Designing a binder for a mixed greasy and charged face of uS5

The chemical problem here is a surface that refuses to be one thing. Our target is the small ribosomal subunit protein uS5 from Nitrososphaerota, and the face we look at sets greasy side chains right beside charged and polar ones. A binder has to cover the first kind without burying charge it cannot satisfy, and still find partners for the second. Please keep in mind that everything here, structures and outcomes alike, is computed; nobody has measured this binding.

Target sequence: MPDLKSEVVDVGIIQKMTANGQSTRFKAMVAVGDKNGWLGIGKGKSKQMRIAIEKATNQAFLNVNPIKLGCGSWECRCDEKHSVPFKVNGKGGSVRIEIIPAPRGLGLVAGGKIKRLLELAGLKDAWTTAKGSTNTMNSTSQAVLDCLKHTFSQG

Starting minibinder: DRYRRMMLRREAQFFRVLKNGEDRNFRLFAESGDAEEFLEYIYEDYSEFFSEEEKREFRRLIEEAKRRGFTKELNRSVIRVLDRVLQ

The predicted pose of the binder on its target:
């Protein structure tokens, strides 16, 4: 198994009204990645935050996916695995994300939450565009994973 | 122990995400009573990574949470101790 890192990337609280009052549950999203081409994302819910995080972590390990890193930038064309090998698109719910190869040194041009996921996956340089309700982490994470899975499908 | 250190780092990151997230989420976590239990869990489960001084410091944070509640200042203190433990 690759040497993975595990990080909480989102938390939330779910409240529901029942016949006897409020029911409160915590949710967590955990990302696992090795900064070298592997990324997994999982979610968990529980009445205890600790358990929600643990459930999310277990799901993330089960959902680890490889990503094909490379250099697809016209300006660079090196043998380094610092970007995506070609432009990829992905979707999650209403969210649409495009990841475009970039030259070495540009860095990740992405919103903060998308940027963190790409960093865990090992992506160092890329342009991104995003449309839709990117404030929803569930849809955003799905779109990011979809993009990264396509690095193998289109290559 | 590399796996367990990774898990402790995950726990530390939770407090950062909570600090930087919506104030409503922080308030609900702090008011739930789950904060003290989570701190106790970290103290008990990850004690092998703490020095004796760090154990005393973390124990004080737990007692402060029980007495005064889980505040944003306390959250920052938890992050500082865990960062030191994880160096």
């Amino acid at each position: 198994m690759p040497d993975l890192k595990s990080e909480v990337v989102d938390v939330g609280i779910i409240q529901k009204m029942t016949a006897n009052g409020q029911s409160t549950r915590f949710k967590a999203m955990v990302a696992v990645g090795d900064k070298n081409g592997w990324l997994g994302i999982g979610k968990g819910k529980s009445k205890q935050m600790r358990i929600a995080i643990e459930k999310a972590t277990n799901q993330a390990f089960l959902n680890v996916n490889p990503i094909k890193l490379g250099c697809g930038s016209w300006e660079c064309r090196c043998d380094e695995k610092h970007s995506v090998p070609f432009k990829v698109n992905g979707k999650g719910g209403s969210v649409r994300i495009e990841i475009i190869p970039a030259p070495r040194g540009l860095g990740l041009v992405a919103g903060g939450k998308i940027k963190r996921l790409l960093e865990l996956a090992g992506l160092k340089d890329a342009w991104t565009t995003a449309k839709g309700s990117t404030n929803t982490m569930n849809s955003t994470s799905q779109a990011v994973l979809d993009c990264l899975k396509h690095t193998f499908s289109q290559g | 122990d590399r796996y367990r250190r990774m898990m402790l780092r995950r726990e530390a990151q939770f407090f950062r995400v909570l600090k930087n997230g919506e104030d409503r989420n922080f308030r609900l976590f702090a008011e739930s009573g789950d904060a003290e239990e989570f701190l106790e869990y970290i103290y008990e489960d990850y004690s092998e990574f703490f020095s004796e001084e760090e154990k005393r410091e973390f124990r004080r944070l737990i007692e402060e949470a029980k007495r005064r509640g889980f505040t944003k200042e306390l959250n920052r203190s938890v992050i500082r101790v865990l960062d030191r433990v994880l160096q």

On the target, a helix offers M49, I53, T57 and F61, with R50, E54 and N58 among them. Neighboring strands add V8, V11, I13 and F26, with E7 close by, and D3 sits in a loop. The binder answers mostly with its first three helices. In each variant, try to guess the outcome before I give it.

1. The first variant carries two swaps, L28M and F38M. In the parent sequence, L28 on binder helix 2 packs against target I13 and Q15, while F38 on helix 3 lies on R50 and I53. Under L28M and F38M, predicted affinity for the target goes down. The model finds no reliable placement for the new side chains, so no new contacts can be read. Losing the aromatic ring at 38 may matter, but the swaps came together. The parent sequence stays.

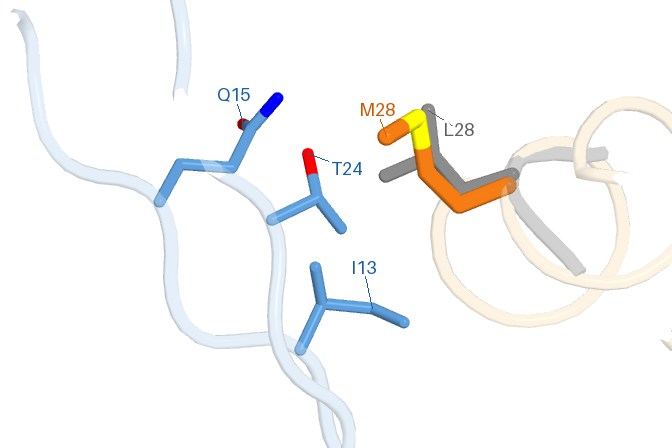
L28M in close-up, with the old side chain in gray, the new one in orange, and target residues I13, Q15 and T24 in blue. Here and below, any dashes link polar atoms that lie close in one sampled model; the text follows the consensus of the predictions, so the two can differ.

2. Next come R10K and F29M. R10, on helix 1, packs against S6, I53 and T57 and hydrogen-bonds to T57; F29, on helix 2, covers F26 and M49. The binder is altered by R10K and F29M, and its predicted grip on the target is thereby much loosened. Again the pose is too uncertain to give contacts. K10 keeps the positive charge, whereas M29 gives up an aromatic ring, a possible cost we cannot isolate. The parent sequence is unchanged.

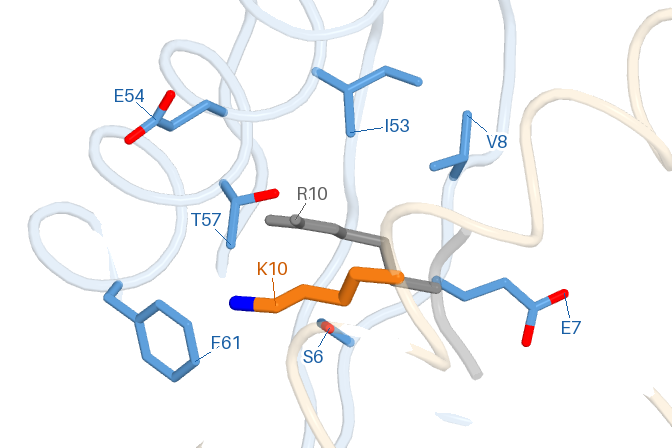
R10K beside target residues S6, E7, V8, I53, E54, T57 and F61.

3. Three swaps now, all on helix 1: M6K, R10M and L18F. M6 packs against K5 and S6, R10 has the contacts just described, and L18 has no steady contact with the target. The complex between the target and this variant is predicted to bind far less tightly than the running best. No dependable contacts emerge. K6 would bring a positive charge close to the target's K5, which may be unfavorable, though any of the three could be responsible. We keep the parent sequence.

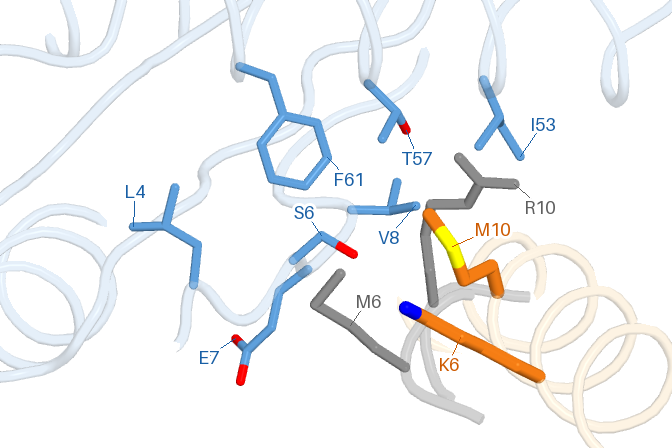
R10M and M6K, drawn with target residues L4, S6, E7, V8, I53, T57 and F61.

4. This variant combines E11R, N25V and D34P. E11 only grazes I53, and N25 lightly meets V11, G12 and I13. D34, on helix 3, does more: it packs against F26 and Q48, and its side chain hydrogen-bonds to the backbone of M49. Under these three swaps, predicted affinity for the target goes down sharply. The new pose cannot be trusted in detail, but proline has no polar side chain with which to replace D34's hydrogen bond. That is a plausible part of the loss, not a proven one. The parent sequence stands.

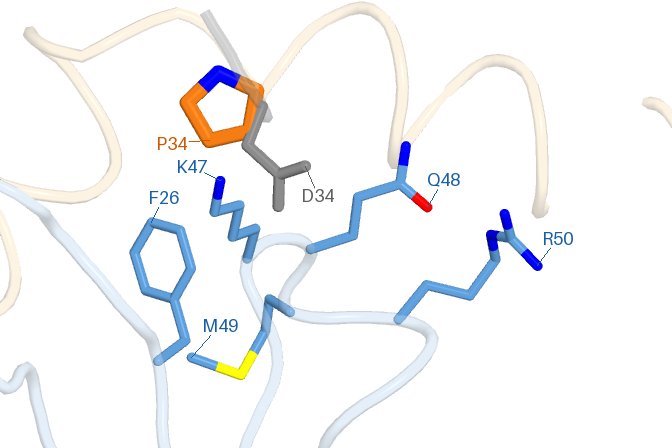
D34P laid onto the earlier design's pose, near target residues F26, K47, Q48, M49 and R50.

5. Here is a single swap, R10L. R10 packs against S6, I53 and T57, with a hydrogen bond to T57. The binder is altered by R10L, and its predicted grip on the target is thereby tightened. L10 now packs against S6, E7, V8 and T57. Nearby, M6 reaches F61, M7 reaches E54, and the side chain of Q13 hydrogen-bonds to the backbone of V8; M6 leaves K5 and V17 leaves D10. The likely reason is that an uncharged, greasy side chain suits the ground beside V8 better than a charged one. R10L becomes part of the parent sequence.

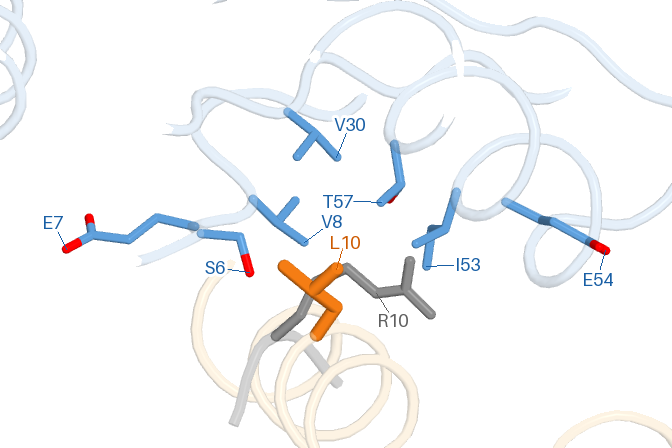
R10L with target residues S6, E7, V8, V30, I53, E54 and T57.

6. Another single swap, Q13P. Q13 sits on helix 1, packs against E7 and V8, and holds that side-chain hydrogen bond to the backbone of V8. The complex between the target and the Q13P variant is predicted to bind far less tightly than the running best. The model offers no trustworthy contacts for P13. Proline's side chain cannot form the hydrogen bond that Q13 makes, which probably contributes. We return to the parent sequence.

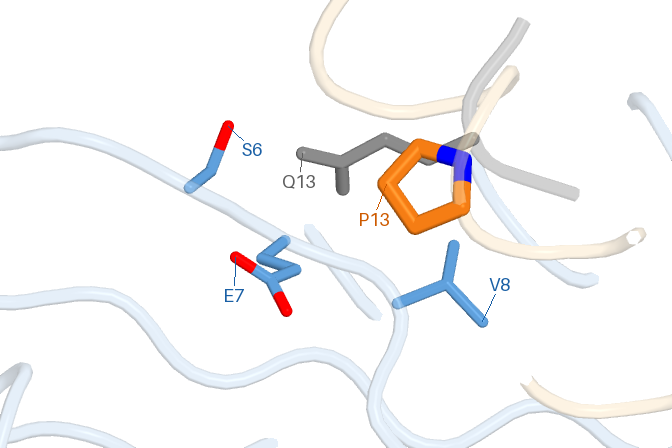
Q13P next to target residues S6, E7 and V8.

7. Back to position 10, with L10E alone. L10 packs against S6, E7, V8 and T57. Under L10E, predicted affinity for the target goes down, and by a large margin. No secure pose is available for E10. The simplest inference is charge: glutamate puts a negative group near the target's own E7 and beside greasy V8. The parent sequence keeps L10.

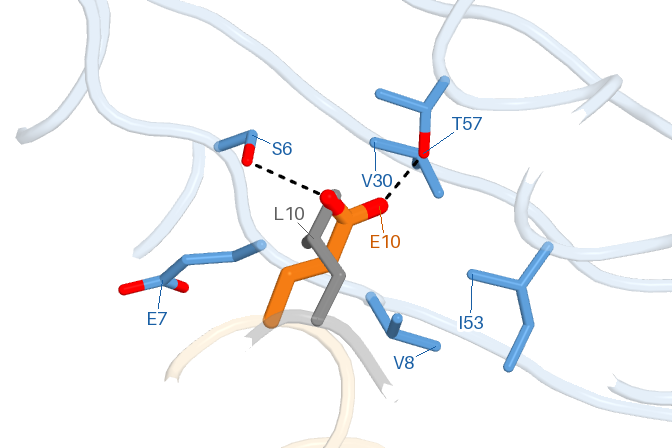
L10E among target residues S6, E7, V8, V30, I53 and T57.

8. Three swaps, one on each of three helices: F14L, L28M and Y41F. F14 packs against V11, M49 and I53; L28 against I13 and Q15; Y41 against R50. The binder is altered by all three, and its predicted grip on the target is thereby much loosened. Its contacts cannot be resolved. Leucine is smaller than phenylalanine and lacks the ring, so F14L may leave the greasy patch less well covered, but the blame is shared. The parent sequence remains.

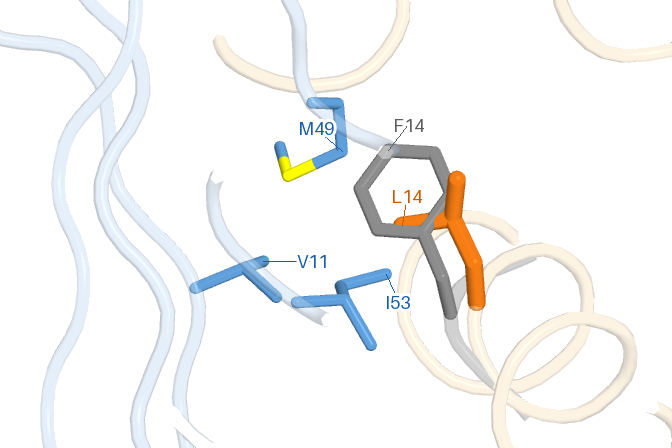
F14L facing target residues V11, M49 and I53.

9. Now E11D and V17L, both on helix 1. E11 makes only light contact with R50 and I53, while V17 packs against V8 and V11. The complex between the target and this variant is predicted to bind far more tightly than the running best. Yet D11 still only grazes I53, L17 touches V8 alone, and the one contact gained is L10 on I53. That is too little to account for so large a gain, and we cannot divide it between the swaps. Both enter the parent sequence.

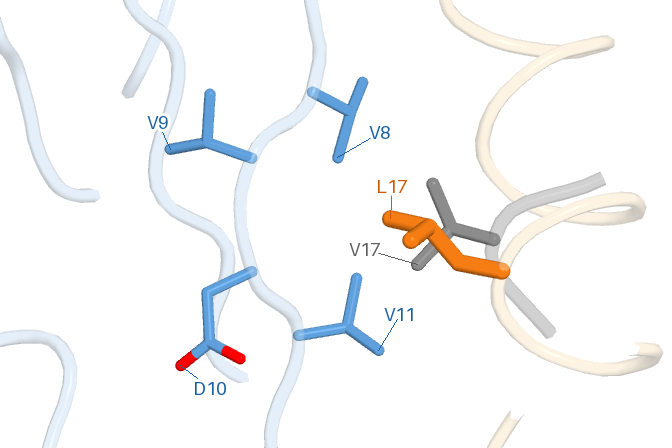
V17L near target residues V8, V9, D10 and V11.

10. A single swap near the start of helix 1: Y3H. Y3 hydrogen-bonds to N58. Under Y3H, predicted affinity for the target holds steady. H3 makes no lasting contact, and L10 also drops its contact with I53. It seems the hydrogen bond to N58 contributes little by itself. With no improvement, the parent sequence keeps Y3.

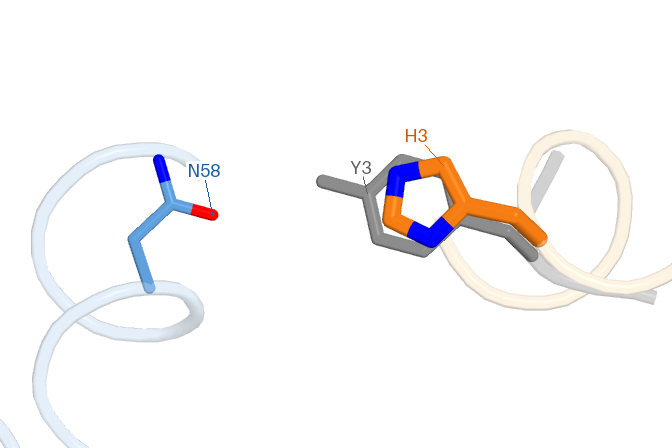
Y3H and target residue N58.

11. This variant brings M7S, Q13Y and E37N. M7 packs against E54 and T57, Q13 has its E7 and V8 contacts and its hydrogen bond, and E37 lightly meets Q48. The binder is altered by these swaps, and its predicted grip on the target is thereby much loosened. No firm pose shows where the new side chains go. Serine is smaller and more polar than methionine, so some greasy cover may be lost at 7, but nothing here separates the three. The parent sequence holds.

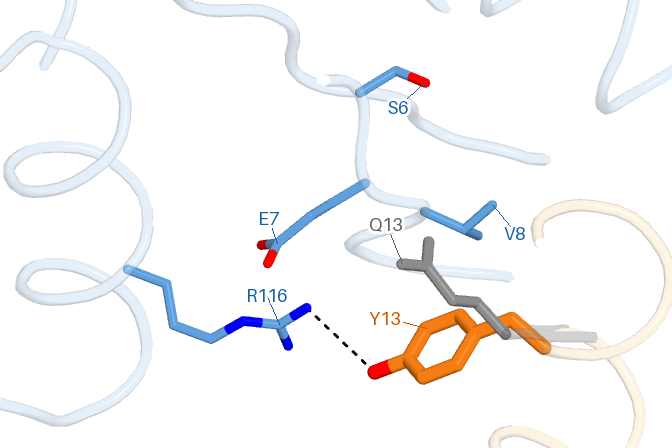
Q13Y with target residues S6, E7, V8 and R116.

12. Next, R2N, S32N and E37K. R2 forms a salt bridge with D3, S32 brushes F26, and E37 lightly meets Q48. The complex between the target and this variant is predicted to bind far less tightly than the running best. This time there are contacts to read. N2 and K37 hold nothing steadily, while N32 packs against T24. L28 loses Q15, and D34 loses both Q48 and its hydrogen bond to the M49 backbone. Asparagine carries no charge, so the salt bridge to D3 cannot survive; that is a likely share of the cost. The parent sequence stays.

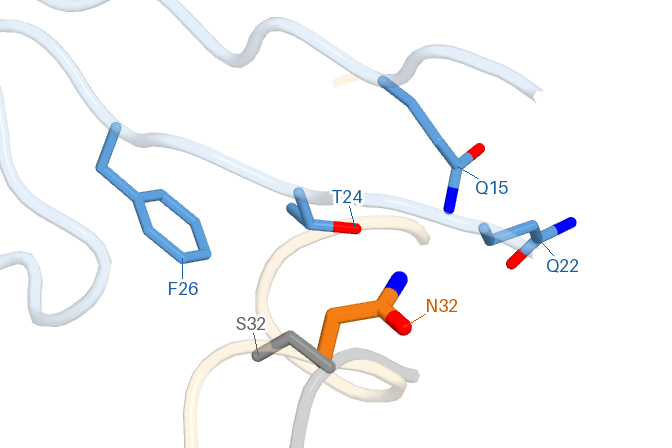
S32N with target residues Q15, Q22, T24 and F26.

13. Consider Y3T, S32R and F38I. Y3 hydrogen-bonds to N58, S32 brushes F26, and F38 packs against M49 and R50. Under these swaps, predicted affinity for the target goes down. R32 is busy: it packs on F26 and hydrogen-bonds to T24 and to the backbones of T24 and K47. I38 meets F26 and M49, D11 gains M49, F14 gains F26, and L17 gains V9. Against that, T3 holds nothing, M6 loses F61, and M7 loses E54 and T57. The lost helix 1 contacts may outweigh the new ones. The parent sequence is kept.

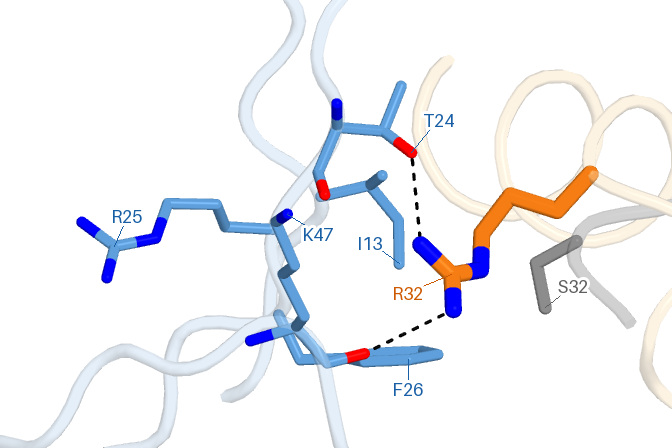
S32R among target residues I13, T24, R25, F26 and K47.

14. L10E returns, now with L17E and R24Q. L10 packs against S6, E7, V8, I53 and T57; L17 packs against V8; R24 only skims I13. The binder is altered by the three swaps, and its predicted grip on the target is thereby much loosened. No pose is firm enough to describe. Two new negative charges facing a greasy stretch that also holds E7 would fit the loss, and L10E has already shown a large drop alone. The parent sequence stands.

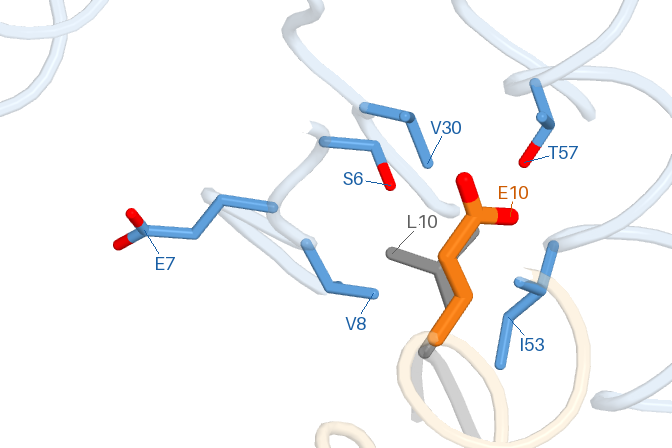
L10E laid onto the earlier design's pose, near target residues S6, E7, V8, V30, I53 and T57.

15. Two swaps: L28A and Y41E. L28 packs against I13 and Q15, and Y41 against R50. The complex between the target and this variant is predicted to bind far less tightly than the running best. Curiously, E41 keeps its packing on R50 and adds a salt bridge; D11 and D45 form salt bridges with R50 too, and Y46 hydrogen-bonds to it. A28 retains I13 but loses Q15. Alanine's smaller greasy surface may be part of the cost, and the added charge pairing does not make up for it. We keep the parent sequence.

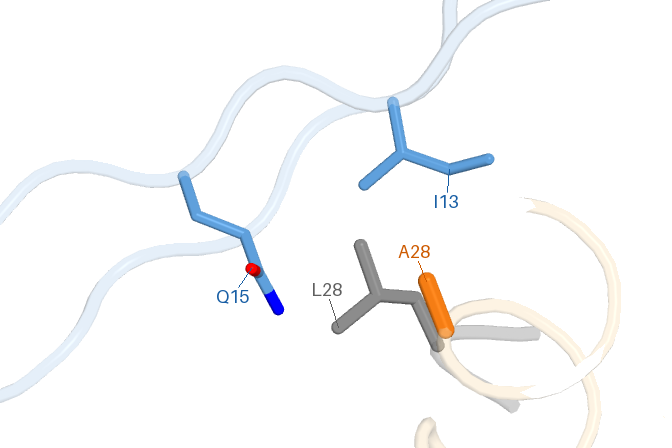
L28A beside target residues I13 and Q15.

16. Finally, F29Y, Y46E and F58I. F29 packs against F26, while Y46 and F58 have no steady contact with the target. Under these swaps, predicted affinity for the target goes up. Y29 still packs on F26, and E46 and I58 still touch nothing steadily. Elsewhere, Y3 gains a hydrogen bond to E54 and M7 gains I53, while M6 loses S6, D34 loses Q48, and F38 loses M49. These mixed changes do not explain the gain, and no single swap can claim it. All three are carried forward.

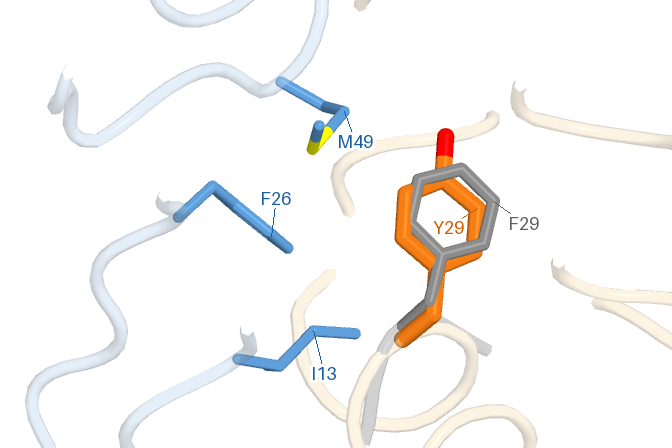
F29Y with target residues I13, F26 and M49.

That variant is the overall best, predicted to bind far more tightly than the starting design.

Final sequence: DRYRRMMLRLDAQFFRLLKNGEDRNFRLYAESGDAEEFLEYIYEDESEFFSEEEKREIRRLIEEAKRRGFTKELNRSVIRVLDRVLQ

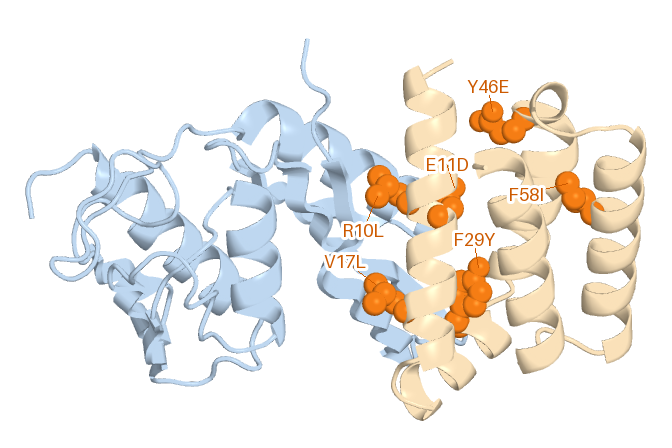
The whole final complex, with the target in pale blue, the binder in pale orange, and side chains that differ from the start as orange spheres.

So what does this target want from a binder? The predictions favor a greasy helix 1 with a few well-placed polar groups. Position 10 is the clearest case: leucine beats arginine in a direct swap, and glutamate costs a great deal there. Q13 is the other firm lesson, since proline alone is very costly; its side chain appears to suit the V8 backbone.

Other lessons are softer, because the swaps came in groups. Keep M7 and an aromatic F14 over the greasy helix, and L17 near V8. Keep leucine at 28, where methionine and alanine appear only in losing variants, and phenylalanine at 38, where methionine and isoleucine do too. An aromatic at 29 suits F26: tyrosine sits in a winning variant, methionine in a losing one. R2 for D3, D34 for the M49 backbone, and Y41 over R50 all look worth holding. Position 3 is more forgiving, at least toward histidine.

What to avoid is negative charge near E7 and V8, proline where a side chain makes a hydrogen bond, and trading greasy cover for extra polar contacts. New hydrogen bonds and salt bridges appear in variants that still lose, so counting them is a poor guide to predicted affinity here.